User: How does this starting nanobody sit on its target, the histidine biosynthesis bifunctional protein HisIE from unclassified Chloroflexota?

Target: MALKYDDRGLIPAIIQDDDSGEVLTLFWMNDEAVRQTAESRQVWRYSREHQKLMRKGETSGNYLNVRRVLYDCDEDALVVRVQPTGPACHTGERSCFYRELDVPQSD

Starting design: QWQLVESGGGLVQAGGSLRLSCTASGFAVSENLVGWYRQTAGNEREWVAFILKDGDTYYADSVKGRFTISRDNAKNTVYLQMNSLKPEDTAVYYCATSSIERGILTVYWGQGTPVTVSS

Backbone model:
């Protein structure tokens, strides 16, 4: 059984705080990023812009220590459960999901 | 089935060099990502370098410019050339690869080869 990558050779990976359950960010991974993430127990992503693997936290020191890697029933998405060592977003926020779209309230 | 055996560790003075070898059986090093890791007592293993199937190489900042990963497909072996060694490079060095079969990701480790760098 193999993970299903899209036509770019990538799979989406939701990064989730293993203790709190908070969704921290989303990265795209190719096969080698997934394998390196498991082997190193650090989160690696694939950058299409730079055409290379990149380790989250390499510059900032805010690594994402891997505890679990889950895949969904269709095998085309991952959840990577992590222990963050600091803010997970490059903006300095704990999570990249801190801005909210207005959703109309029901009456 | 899948096995990795490290060799080439030893005692060396700071500034010296060593070449580590990682010989694989049960899989081809040309078909898999292979990485080098190191571990000091009481700490988690840390990533050092890896080589991709296409031959591209990656290095941790702490070893960049001093260490070189390479492979010999005919010998099914991955090497780590370690130059300009420092006492902080003292560790047990491991090579690793992984497989995903039937939804199970398995990481395969060698037994490790100790490296001691004296000041």
């Amino acid at each position: 059984m193999a993970l299903k990558y899209d036509d770019r050779g990538l799979i989406p990976a939701i990064i989730q705080d293993d203790d709190s359950g908070e969704v921290l960010t989303l990265f795209w991974m190719n096969d080698e990023a997934v394998r390196q993430t498991a082997e190193s127990r650090q989160v690696w992503r694939y950058s299409r812009e730079h055409q290379k693997l990149m380790r989250k936290g390499e510059t900032s020191g805010n690594y994402l220590n891997v505890r679990r890697v889950l895949y969904d029933c269709d095998e085309d998405a991952l959840v990577v459960r992590v222990q963050p060592t600091g803010p997970a977003c490059h903006t300095g926020e704990r999570s990249c999901f801190y801005r909210e779209l207005d959703v109309p309230q029901s009456d | 089935q899948w096995q990795l055996v490290e060799s080439g560790g030893g005692l060396v003075q700071a500034g010296g060099s060593l070449r580590l070898s990682c010989t694989a059986s049960g899989f081809a090093v040309s078909e898999n990502l292979v990485g080098w890791y190191r571990q000091t007592a009481g700490n988690e293993r840390e990533w050092v370098a890896f080589i991709l199937k296409d031959g591209d190489t990656y290095y941790a900042d702490s070893v960049k410019g001093r260490f070189t990963i390479s492979r010999d497909n005919a010998k099914n072996t991955v090497y780590l050339q370690m130059n300009s060694l420092k006492p902080e490079d003292t560790a047990v060095y491991y090579c690793a690869t992984s497989s995903i079969e039937r939804g199970i990701l398995t990481v395969y480790w060698g037994q490790g080869t100790p490296v001691t760098v004296s000041s």

Reply: Every structure and binding outcome here is computed rather than measured. Numbering is sequential along each chain, without an antibody scheme.

The binder's three CDR loops and framework Y37 meet the target helix spanning D31 to S40. Binder W47, F50 and Y58 cover a strand surface formed by target W44, K52, L53 and R55. Each variant is compared with the parent sequence, meaning the best design so far.

User: Binder N32 and S99 graze target R35, and the K53 backbone hydrogen-bonds to target E32. What do N32V, K53F and S99N do together?

Reply: Predicted affinity falls sharply, and no reliable pose emerges. The loss cannot be assigned to any one substitution.

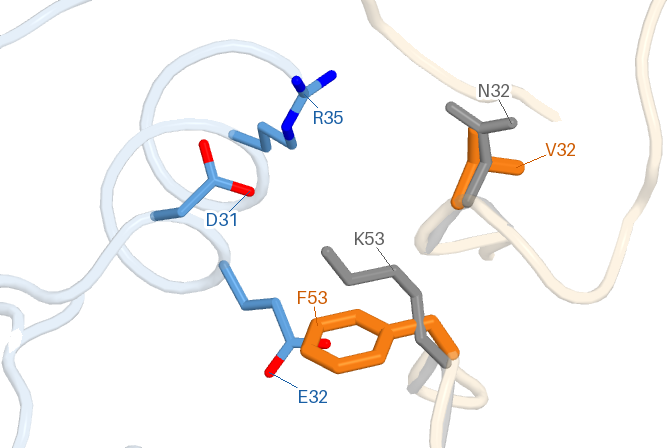
K53F and N32V overlaid on the parent's pose near target D31, E32 and R35, with old side chains gray, new ones orange and target residues blue. Only one of the repeated predictions is pictured each time, with dashes for its possible hydrogen bonds; the discussion ignores those that don't recur across predictions.

User: Binder L52 in CDR2 rests against target E32. What about L52H?

Reply: It underperforms badly in silico, with no convincing placement on the target. A rigid imidazole ring may not fit where leucine does.

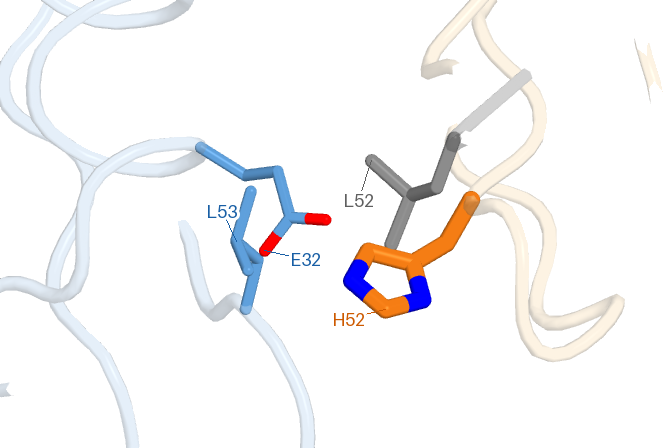
L52H beside target E32 and L53.

User: And K53N, where the binder's backbone bonds to target E32?

Reply: Predicted affinity is essentially unchanged, so the starting design remains the parent sequence. N53 only brushes E32, suggesting that neither the lysine nor that bond is essential.

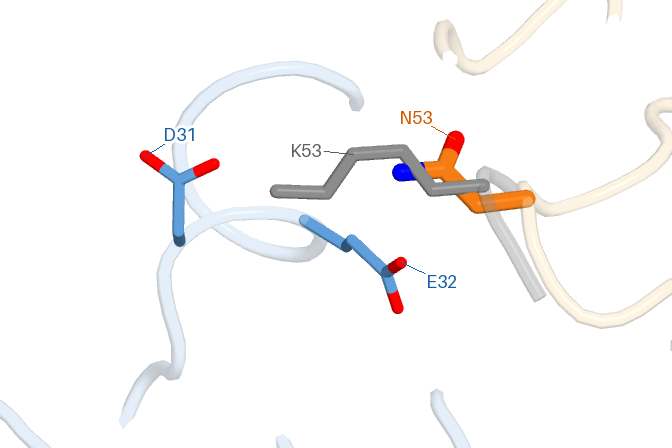
K53N with target D31 and E32.

User: What about L52T with D54S? Binder L52 touches target E32, while D54 has no stable contact.

Reply: The predicted effect is positive, and both substitutions enter the parent sequence. T52 still touches E32, and S54 has no lasting partner. A smaller side chain at 52 or less negative charge near E32 could help, but the two effects are not separated.

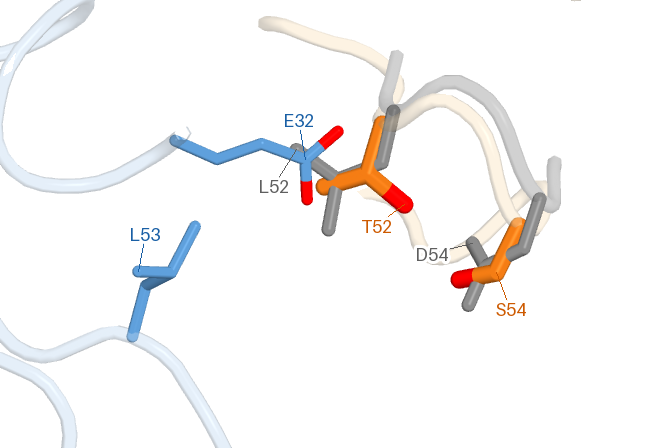
L52T and D54S near target E32 and L53.

User: Binder L33 in CDR1 also lies against target E32. How does L33K fare?

Reply: Predicted affinity rises, and K33 is carried forward. It runs along target E32, R35 and Q36, hydrogen-bonds to Q36 and forms a salt bridge with E39. Lysine probably suits this helix because its long chain provides packing while delivering a positive charge to the glutamate.

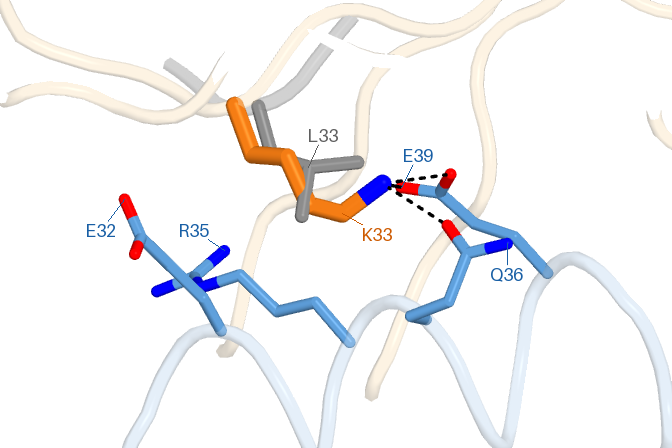
L33K with target E32, R35, Q36 and E39.

User: Suppose K33L replaces that bridging lysine and T52D replaces the threonine against target E32?

Reply: The predicted effect is strongly negative. L33 touches target E32 and Q36 without the salt bridge, and D52 puts a negative charge beside E32. Binder Y37 and S98 also lose hydrogen bonds to target Q36 and E39, respectively. Repulsion plausibly compounds the loss of the lysine.

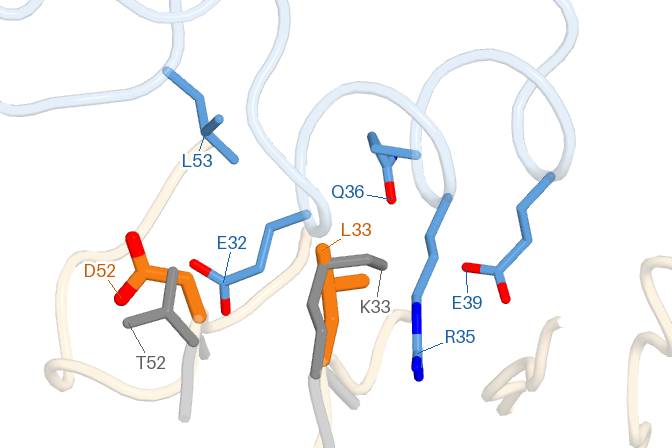
K33L and T52D among target E32, R35, Q36, E39 and L53.

User: Binder F50 in CDR2 nestles against target Q36, W44 and L53. What does F50Y do?

Reply: Predicted affinity falls steeply, and the pose becomes uncertain. Tyrosine adds only a hydroxyl, so this largely hydrophobic site probably lacks room or a bonding partner for it.

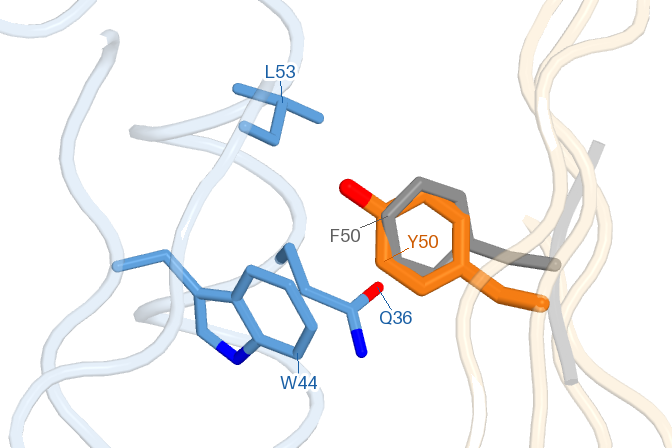
F50Y with target Q36, W44 and L53.

User: Binder T52 contacts target E32, and I100 in CDR3 contacts target R35. What about T52H with I100D?

Reply: This variant underperforms severely in silico and has no dependable pose. Histidine at 52 is already unfavorable alone, so the contribution of D100 is unclear.

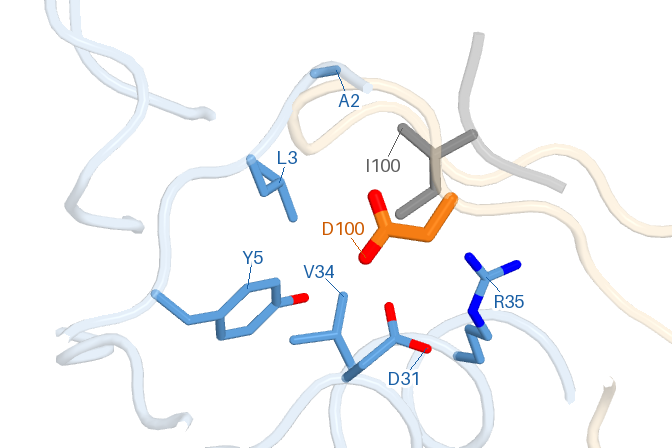
I100D overlaid on the parent's pose near target A2, L3, Y5, D31, V34 and R35.

User: How about K33L with S99E? Binder K33 bridges to target E39, and S99 skims target R35.

Reply: The predicted effect is negative. L33 keeps only its E32 contact, and binder Y37 loses its hydrogen bond to E39, although other bonds appear to target S40 and R35. E99 hardly meets R35 despite their opposite charges. Losing the lysine is the likely cost.

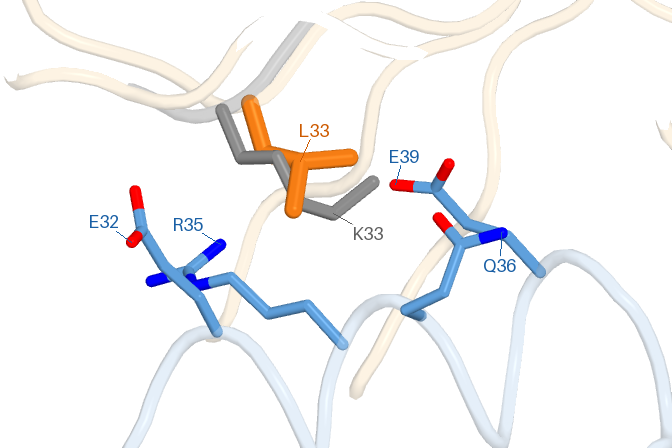
K33L beside target E32, R35, Q36 and E39.

User: Binder S98 in CDR3 bonds through its backbone to target R35 and E39, and through its hydroxyl to E39. What happens with S98R?

Reply: Predicted affinity falls a long way, leaving no trustworthy pose. Arginine could pair with glutamate in principle, but its bulk probably prevents the close backbone approach that serine allows.

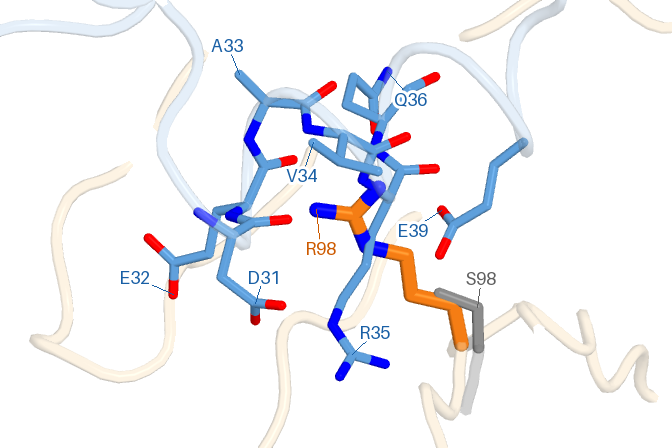
S98R overlaid on the parent's pose along target D31 through Q36 and E39.

User: What about K53Y with V107H? The binder's K53 backbone bonds to target E32, and V107 leans on target E39.

Reply: The pair underperforms heavily in silico. Y53 adds a hydrogen bond to target D31, and H107 touches target A38 and E39, but binder S98 loses its hold on E39. The larger residue at 107 may disturb that network, though neither substitution is isolated.

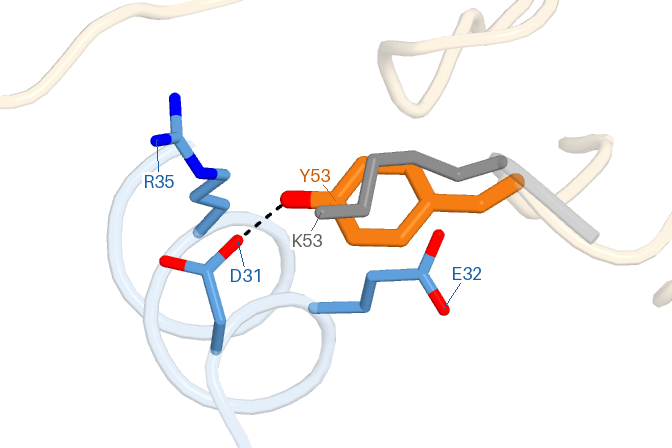
K53Y near target D31, E32 and R35.

User: And K33L, T52L and I104R together? Binder K33 pairs with target E39, T52 meets target E32, and I104 has no consistent contact.

Reply: Predicted affinity falls. Both leucines touch E32, L52 also reaches target L53, and R104 finds no steady partner. The missing lysine contacts again offer a plausible explanation.

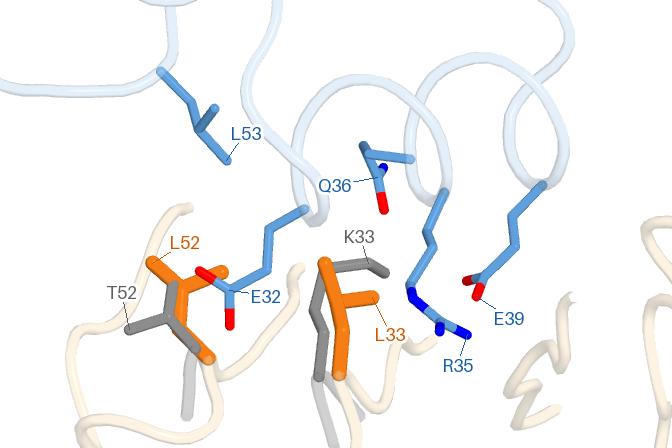
K33L and T52L with target E32, R35, Q36, E39 and L53.

User: Binder K33 both hydrogen-bonds to target Q36 and bridges to E39. What does K33Q alone do?

Reply: Its predicted effect is large and negative. Q33 keeps the Q36 bond and adds one to the target's E32 backbone, but cannot form the salt bridge. This suggests that the charge matters, although the contacts do not explain why glutamine seems to cost more than leucine.

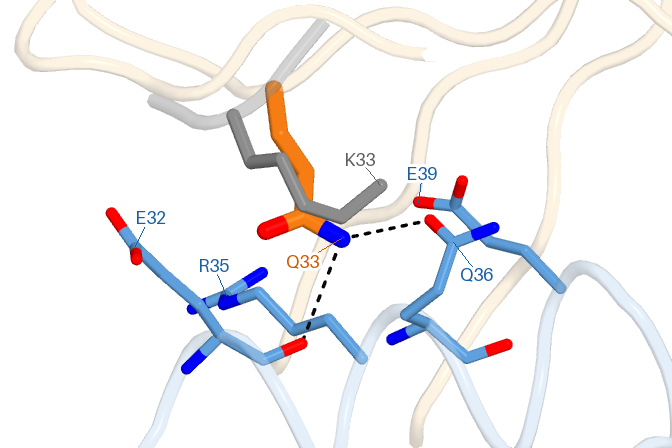
K33Q beside target E32, R35, Q36 and E39.

User: What about K33L, Y58I and S99Y? Binder K33 bridges to target E39, S99 grazes target R35, and Y58 lies on target K52 and L53, bonding to the L53 backbone.

Reply: The combination underperforms by a wide margin in silico, with no credible pose. Isoleucine cannot make tyrosine's hydrogen bond, which may add to the loss of K33, but the individual effects are unresolved.

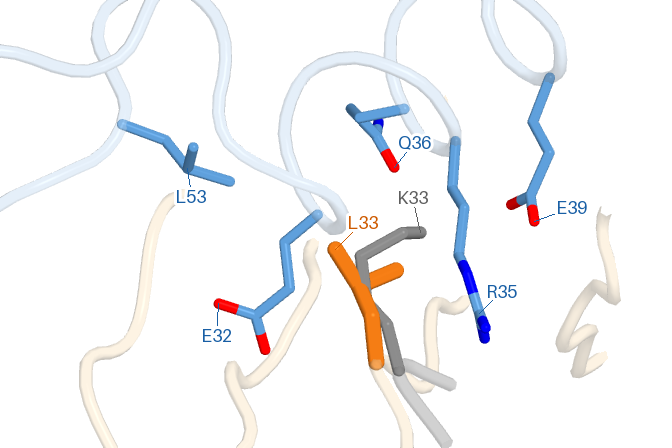
K33L with target E32, R35, Q36, E39 and L53.

User: Binder V107 sits against target E39. How does V107K fare?

Reply: Predicted affinity falls sharply. K107 touches E39 without forming a salt bridge, and binder Y37 loses its bond to target Q36. New salt bridges appear elsewhere, from binder E44 to target R41 and binder K64 to target E58. The longer side chain may shift the binder, though the contacts do not clearly explain so large a loss.

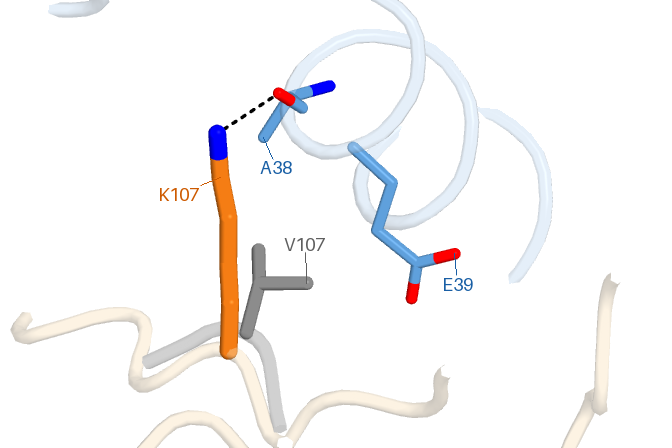
V107K beside target A38 and E39.

User: What about S99Q, I104R and L105V in CDR3? Binder S99 brushes target R35, I104 has no regular partner, and L105 rests on target A38.

Reply: This variant outperforms the parent sequence in silico and replaces it. Q99 still only brushes R35, R104 has no stable contact, and V105 stays on A38. Binder I100 now also reaches target V34, so the loop may settle more snugly, but no single substitution can take the credit.

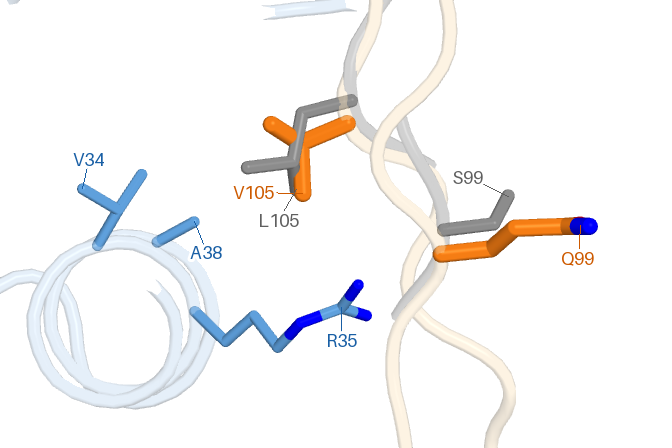
L105V and S99Q near target V34, R35 and A38.

User: Binder Q99 skims target R35, and I100 lies against target L3, V34 and R35. What do Q99N and I100D do?

Reply: The predicted effect is strongly negative, and no reliable pose remains. Placing a carboxylate against the hydrophobic L3 and V34 is a likely cause, although I100D never appears alone.

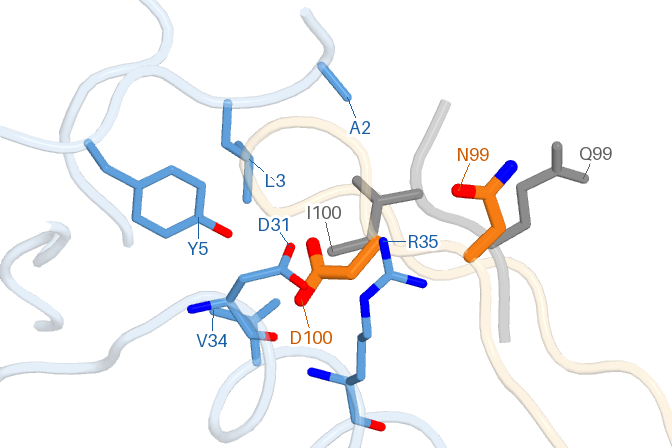
I100D and Q99N overlaid on the parent's pose near target A2, L3, Y5, D31, V34 and R35.

User: Which design comes out best, and what does this target want from a binder?

Reply: The best carries L33K, L52T, D54S, S99Q, I104R and L105V. It far outperforms the starting design in silico, and its interface is predicted with confidence.

Final design: QWQLVESGGGLVQAGGSLRLSCTASGFAVSENKVGWYRQTAGNEREWVAFITKSGDTYYADSVKGRFTISRDNAKNTVYLQMNSLKPEDTAVYYCATSQIERGRVTVYWGQGTPVTVSS

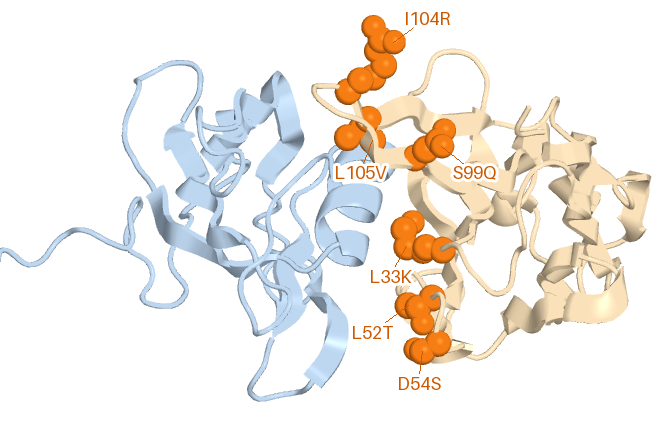
The whole final complex, with the target pale blue, the binder pale orange and side chains that differ from the start as orange spheres.

The predictions favor a binder organized around target E39, with lysine at binder position 33 for the salt bridge, a small serine at 98 for close hydrogen bonding, and Y37 as a further partner. On the target's strands, they favor keeping the binder's aromatic W47, F50 and Y58, though only F50 is probed alone.

Beside target E32, binder position 52 accepts threonine or leucine, with threonine favored in company with S54, while position 53 tolerates asparagine. In CDR3, the favored design sets branched hydrophobic residues on the target: I100 on L3, V34 and R35, V105 on A38, and V107 on E39. Binder R102 adds a salt bridge to target E75.

The predictions disfavor leucine or glutamine at binder position 33, tyrosine at 50, histidine at 52, arginine at 98 and lysine at 107. Aspartate at 52 or 100 also looks costly, though only in combined substitutions. Positive charge near target E39 appears to help only where the side chain has the room and reach to pair with it.